Interviewer: What are we starting from? The target is the ABM domain-containing protein from Alphaproteobacteria, possibly just one domain of it, and the binder is a 75-residue minibinder.
Target sequence: MYVRVTTFEVEPASLDKLSEKIVKMAPIAKALPGVLDIYVAWRSDGHGVVVAAYASEGAAMKAVARLQAVWGELAGLLKSAPRTNSYESVEHIFG
Starting binder sequence: SKNEEKLFKVLKEEVRKIYQSRGFYDEDQVNEVIDYWKKLVKESKEKLRKGVEIFYGQVGLDPKKPLETVDYYLN

Predicted starting complex, target first:
Amino acid sequence: MYVRVTTFEVEPASLDKLSEKIVKMAPIAKALPGVLDIYVAWRSDGHGVVVAAYASEGAAMKAVARLQAVWGELAGLLKSAPRTNSYESVEHIFG
Amino acid sequence: SKNEEKLFKVLKEEVRKIYQSRGFYDEDQVNEVIDYWKKLVKESKEKLRKGVEIFYGQVGLDPKKPLETVDYYLN
Repeated sequence: MYVRVTTFEVEPASLDKLSEKIVKMAPIAKALPGVLDIYVAWRSDGHGVVVAAYASEGAAMKAVARLQAVWGELAGLLKSAPRTNSYESVEHIFG
Repeated sequence: SKNEEKLFKVLKEEVRKIYQSRGFYDEDQVNEVIDYWKKLVKESKEKLRKGVEIFYGQVGLDPKKPLETVDYYLN
């Protein structure tokens, strides 16, 4: 199991558009090979996080290439480039 | 253009190195990244710069060098 955590920030006025784009793009994320789960969460001040769990680092790296267009659709809403940290050691507490 | 061709040869080599440094030798992901960036540059240089920044952030690397390469080949 391999986890990627991406932090992002949007203007608070853009949160409705962000929510709409996330719902529209969810099928693309669900179709990723080896994706186990993805959570997108945000605050009213515009700070947000994507937590994605993959079966392997290989699945995560394929997702990077595949999700470029998804991030590109979000780019106009972002205040800055998102930052991602990767974690190769994962404990799944509820599974 | 000729400058765009040279730009994408250099960028593709850099992206290939990133994937290979992580043990991935499949050109499909490299080609997918580059093909997307070729679409972005048709819109504008600034769209391409943003795409490069996003990708390098996703792989945890500083985009300074590839952005300088974009600026060198595209004025």
How does the binder sit?

Designer: It lies mainly against target helix residues between Glu57 and Ala75, and also reaches Arg4 and Thr84 on neighbouring strands. From helix 1, binder Tyr19 packs on target Met61 and its side chain hydrogen-bonds to that residue's backbone, while Arg22 packs on Met61 too. Phe24, in the following loop, covers Glu57, Gly58 and Met61. Helix 2 brings Gln29 to Lys62, Glu32 to Ala65 and into a salt bridge with Arg66, Val33 to Ala65 and Gln68, Tyr36 to Gln68 and Ala69, and Trp37 into a hydrogen bond with Gln68. Helix 3 places Ile54 on Trp71, Phe55 on Val64, and Gln58 on Trp71, with hydrogen bonds to Arg4 and Thr84.

Interviewer: How far can we trust this?

Designer: The structures and the binding effects are all computed, not measured; they are plausible, but they remain predictions. Whether any of these designs really binds is unknown.

Interviewer: Take the loop after helix 1. What is the expected binding outcome of Phe24→Val?

Designer: Probably improved binding, so this mutant becomes the baseline. Phe24 packs on target Glu57, Gly58 and Met61; the smaller Val24 only grazes Gly58 and Met61. Meanwhile, binder Val59 gains packing on Met61. One inference is that the smaller side chain leaves room for that second contact.

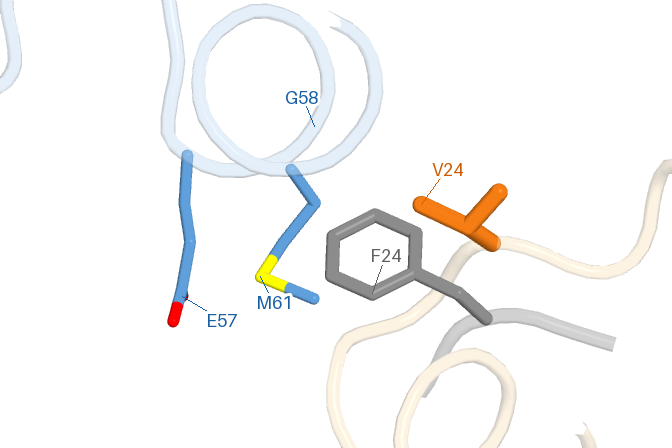
Phe24→Val, with the old side chain in gray, the new one in orange, and target residues Glu57, Gly58 and Met61 in blue. Here and below, any dashes link polar atoms that lie close in one sampled model; the text goes by what most predictions agree on, which may be fewer bonds.

Interviewer: Next, helix 3. Would Phe55→Tyr disrupt binding to the target?

Designer: Yes, the prediction is weaker binding, and the baseline stays as it was. Both Phe55 and Tyr55 pack on target Val64. Around them, Val24 picks up packing on Gly58 and Met61, and Glu53 on Ala81, while Gln58 loses its contact with Val64. The likely problem is the added hydroxyl, a polar group beside a nonpolar valine.

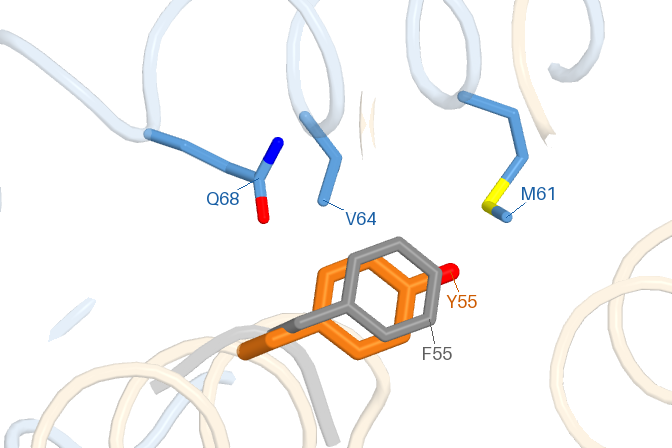
Phe55→Tyr beside target residues Met61, Val64 and Gln68.

Interviewer: Would Arg22→Tyr, near the end of helix 1, strengthen how the binder grips the target?

Designer: No, it is predicted to weaken the grip, so the baseline keeps Arg22. The arginine packs on target Met61. Tyr22 packs on Met61 and Glu57 as well, yet a hydrogen bond between binder Gln58 and target Arg4 disappears. More packing doesn't bring a better prediction here, perhaps because tyrosine gives up a positive charge close to the acidic Glu57.

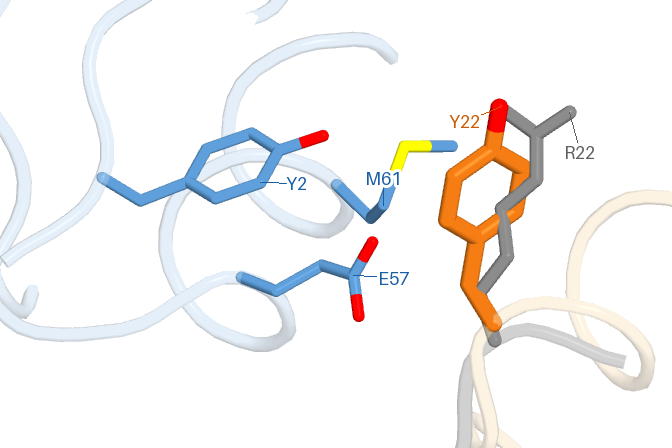
Arg22→Tyr, shown with target residues Tyr2, Glu57 and Met61.

Interviewer: Back to position 55. What is the expected binding outcome of Phe55→Gln?

Designer: Probably much diminished binding; the baseline is unchanged. Phe55 packs on target Val64, but with Gln55 the model no longer settles on a trustworthy arrangement of the two proteins, so there are no new contacts to interpret. A plausible reason is that glutamine puts a polar amide where a nonpolar ring had covered the valine.

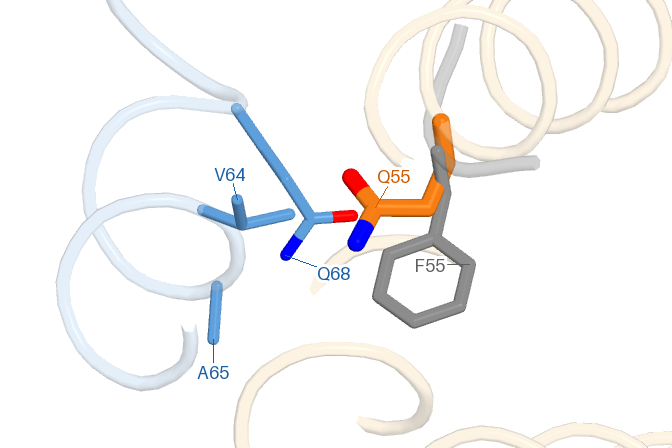
Phe55→Gln, with target residues Val64, Ala65 and Gln68.

Interviewer: Would Tyr36→Phe, in helix 2, disrupt binding to the target?

Designer: Yes, binding is predicted to be weaker, and the baseline retains Tyr36. The ring still packs on target Gln68 and Ala69, as before. Elsewhere, binder Gln29 loses packing on Ala65. The mutation removes only a hydroxyl, so that polar group may matter, but the model shows it making no hydrogen bond to the target. The contacts don't really explain this result.

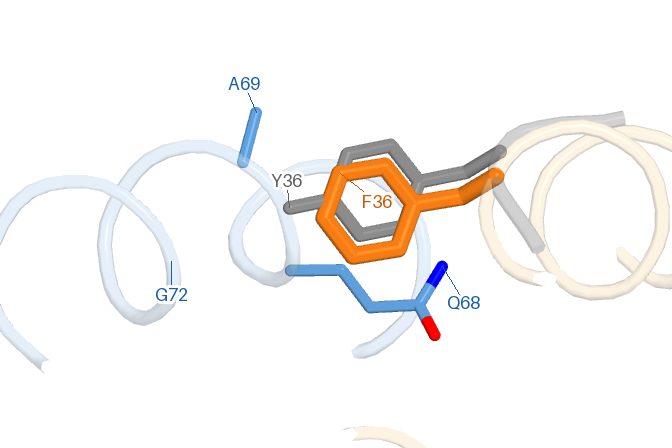
Tyr36→Phe near target residues Gln68, Ala69 and Gly72.

Interviewer: Would Val33→Ile, also in helix 2, strengthen how the binder grips the target?

Designer: No, predicted binding stays roughly where it was, and Val33 remains in the baseline. Val33 packs on target Ala65 and Gln68; Ile33 keeps Ala65 but loses Gln68. There are small gains elsewhere, with Val24 on Met61 and Lys50 on Ala75. The swap preserves a branched, nonpolar side chain, which probably explains why so little changes.

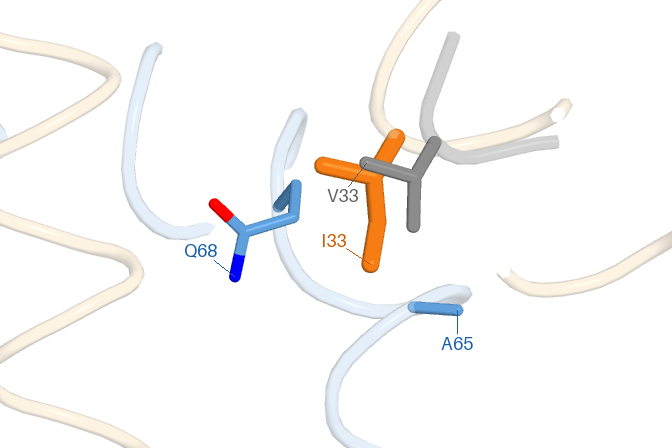
Val33→Ile against target residues Ala65 and Gln68.

Interviewer: What is the expected binding outcome of Val33→His at the same position?

Designer: Probably far weaker binding, so the baseline stands. In place of valine's packing on target Ala65 and Gln68, the prediction offers no dependable placement of the binder. Histidine is more polar and carries a ring, so it likely suits the surface beside Ala65 less well than valine or isoleucine.

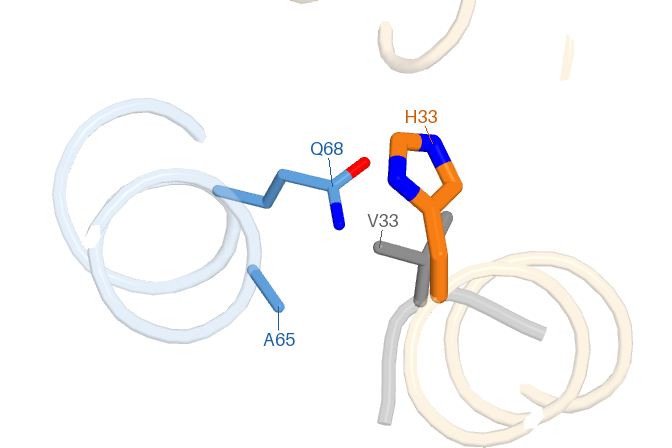
Val33→His, drawn with target residues Ala65 and Gln68.

Interviewer: Moving to the loop after helix 3, would Gly60→Glu disrupt binding to the target?

Designer: No, it is predicted to enhance binding, and this mutant becomes the new baseline. Gly60 makes no steady contact with the target. Glu60 packs on target Thr84, Asn85 and Ser86, and its side chain hydrogen-bonds to both the backbone and the side chain of Ser86. The inference is simple: glycine has no side chain to offer, whereas glutamate brings a carboxylate to a polar edge.

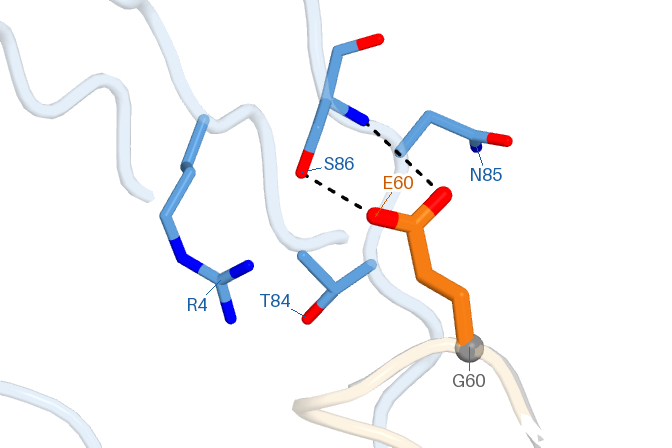
Gly60→Glu alongside target residues Arg4, Thr84, Asn85 and Ser86.

Interviewer: Would Phe55→Pro strengthen how the binder grips the target?

Designer: No, it is predicted to weaken the grip severely, and the baseline keeps Phe55. The aromatic packing on target Val64 is gone, and the predicted complex has no reliable arrangement to replace it. Proline both removes the aromatic ring and fits poorly inside a helix, so either effect could be responsible.

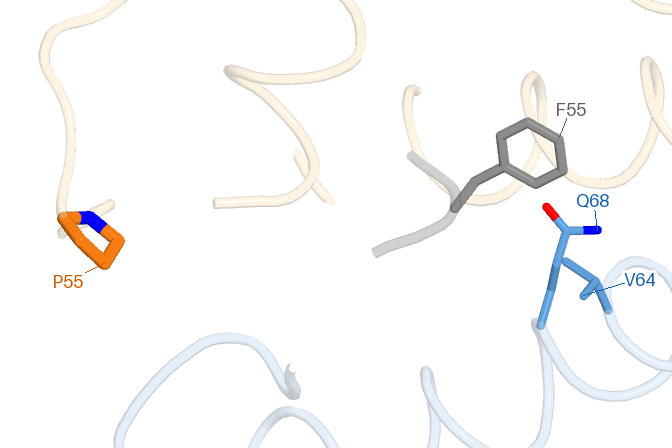
Phe55→Pro laid onto the earlier design's pose, with target residues Val64 and Gln68.

Interviewer: What is the expected binding outcome of its neighbour's mutation, Ile54→Lys?

Designer: Probably a large loss of binding; the baseline does not change. Ile54 packs on target Trp71. With Lys54, the model cannot place the binder with any confidence. Putting a charged side chain where a nonpolar one met the tryptophan is the likely cause.

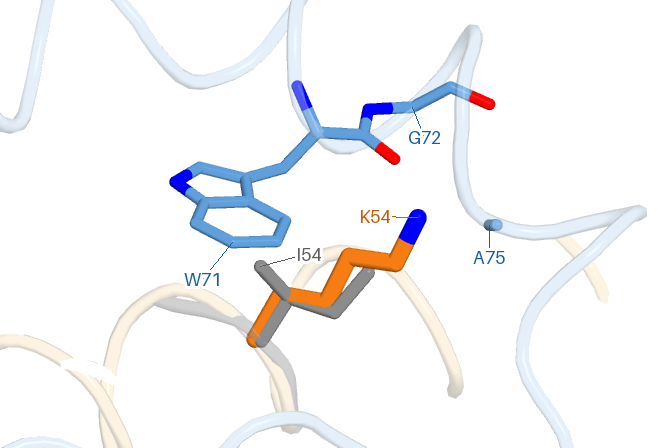
Ile54→Lys laid onto the earlier design's pose, near target residues Trp71, Gly72 and Ala75.

Interviewer: Would Tyr36→Ser disrupt binding to the target?

Designer: Yes, weaker binding is predicted, so Tyr36 stays in the baseline. Tyrosine packs on target Gln68 and Ala69, while Ser36 makes only slight contact with Gln68. Trp37 loses its hydrogen bond to Gln68, and Glu60 its packing on Ser86. Other contacts appear: Gln29 hydrogen-bonds to the backbone of Lys62, Ile54 reaches Pro82, and Phe55 reaches Gln68. They don't seem to compensate, probably because serine is too small to replace the ring.

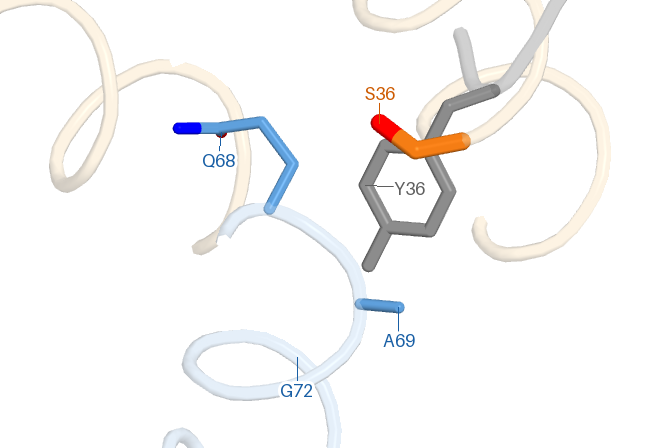
Tyr36→Ser, with target residues Gln68, Ala69 and Gly72.

Interviewer: Would Gln58→Glu, in helix 3, strengthen how the binder grips the target?

Designer: No, the grip is predicted to weaken, and the baseline retains Gln58. Gln58 packs on target Val64 and Trp71, hydrogen-bonds to Arg4 through its backbone, and makes further hydrogen bonds to Arg4 and Thr84. Glu58 keeps the packing and the backbone bond, and gains a salt bridge with Arg4 and a hydrogen bond to Trp71. It loses the bond to Thr84, and Glu60 no longer packs on Ser86. Losing the neutral amide's link to Thr84 may count against it, but the contacts alone don't settle why the new salt bridge fails to help.

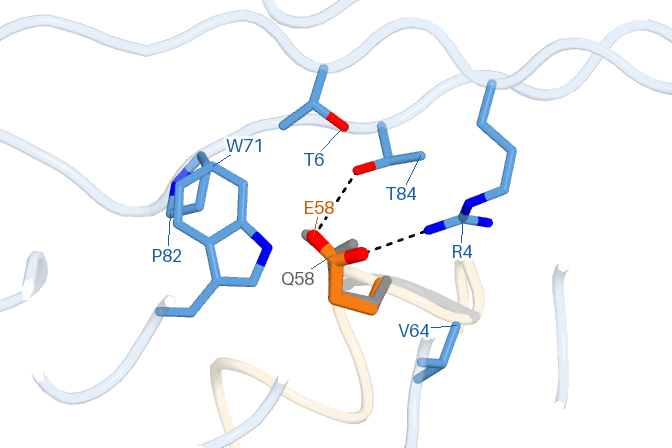
Gln58→Glu among target residues Arg4, Thr6, Val64, Trp71, Pro82 and Thr84.

Interviewer: What is the expected binding outcome of Gln29→Pro, near the start of helix 2?

Designer: Probably improved binding, so this mutant is carried forward as the baseline. Gln29 packs on target Lys62 and Ala65, whereas Pro29 makes only light contact with them. The interface therefore doesn't explain the gain. Proline is rigid and often tolerated in a helix's first turn, so a steadier binder is possible, but that is an inference.

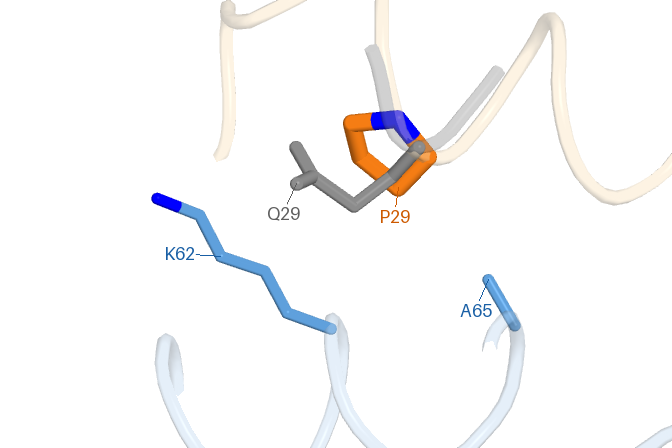
Gln29→Pro by target residues Lys62 and Ala65.

Interviewer: In helix 1, would Tyr19→Met disrupt binding to the target?

Designer: Yes, binding is predicted to suffer, and the baseline keeps Tyr19. Both side chains pack on target Met61, but only tyrosine also hydrogen-bonds to its backbone. Methionine cannot replace that bond, which is the likeliest reason for the decline. Glu60's packing on Ser86 is lost as well.

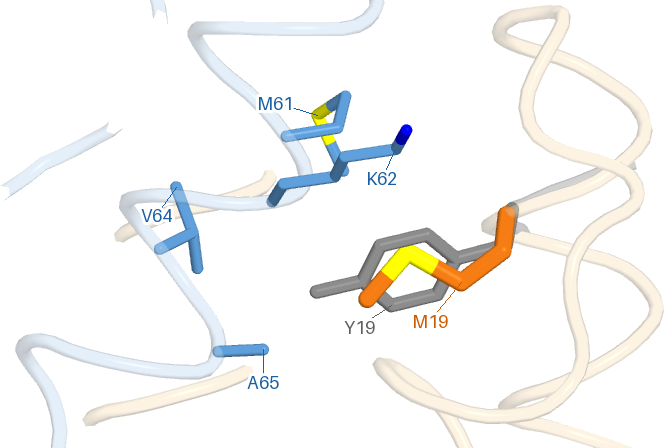
Tyr19→Met, with target residues Met61, Lys62, Val64 and Ala65.

Interviewer: Would Lys65→Glu, in helix 4, strengthen how the binder grips the target?

Designer: No, predicted binding is about the same, so the baseline stays. Neither Lys65 nor Glu65 has a steady contact with the target, which probably explains why reversing the charge matters so little. Glu60 does lose its packing on Ser86 here, so that loss alone need not signal weaker predicted binding.

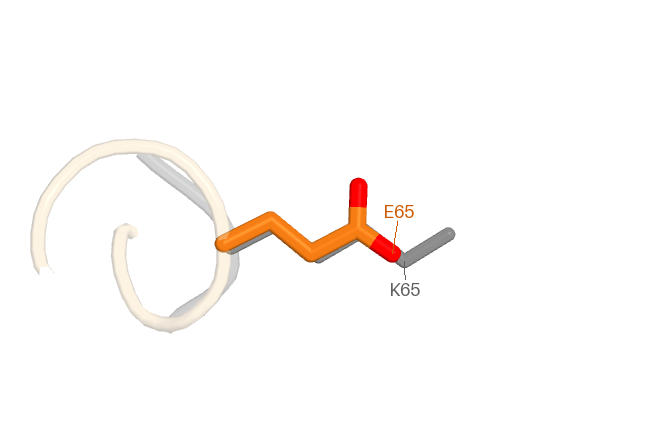
Lys65→Glu, with no target residue close enough to be drawn.

Interviewer: What is the expected binding outcome of Glu32→Ser, in helix 2?

Designer: Probably diminished binding; the baseline keeps Glu32. The glutamate packs on target Ala65 and Arg66 and forms a salt bridge with Arg66. Ser32 merely brushes Ala65. Pro29 gains packing on Lys62, but Arg22 loses Glu57 and Glu60 loses Ser86. The missing salt bridge is the likely main cost, since serine is short and uncharged.

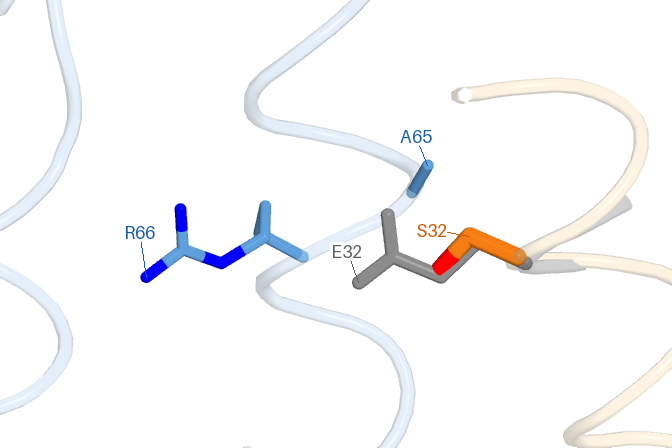
Glu32→Ser facing target residues Ala65 and Arg66.

Interviewer: Which design is the overall best, then?

Designer: The baseline that carries Phe24→Val, Gly60→Glu and Gln29→Pro. Its predicted binding is far better than the starting design's, and its interface is modelled with confidence.
Final binder sequence: SKNEEKLFKVLKEEVRKIYQSRGVYDEDPVNEVIDYWKKLVKESKEKLRKGVEIFYGQVELDPKKPLETVDYYLN

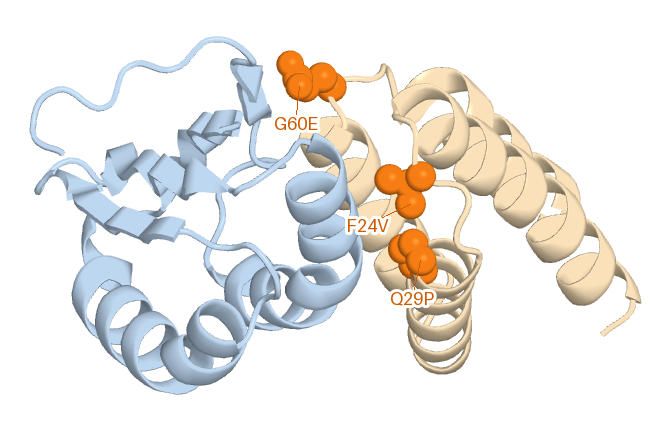
The whole final complex, with the target in pale blue, the binder in pale orange, and the side chains that differ from the start as orange spheres.

Interviewer: What does this target want from a binder?

Designer: The predictions favor nonpolar side chains along the middle of the target's helical face. Position 55 needs phenylalanine on Val64: tyrosine is worse, and glutamine and proline are far worse. Position 54 favors isoleucine on Trp71 and should not carry lysine. Position 33 accepts valine or isoleucine beside Ala65, but not histidine.

Around that core, specific polar groups matter. Tyr19 combines packing on Met61 with a hydrogen bond to its backbone. Glu32 pairs with Arg66, and Glu60 reaches Ser86. Arg22 is preferred over tyrosine near Glu57 and Met61, and Gln58 over glutamate near Arg4 and Thr84, so an added contact or salt bridge is no guarantee of a better prediction. Tyr36 is favored over both phenylalanine and serine; its ring covers Gln68 and Ala69, though the hydroxyl's role is unclear.

Bulk isn't always useful: valine is preferred to phenylalanine at position 24. Proline is favored at position 29, near a helix start, for reasons the contacts don't show, but should be avoided at position 55. Position 65 lies away from the interface, and reversing its charge changes little in the predictions.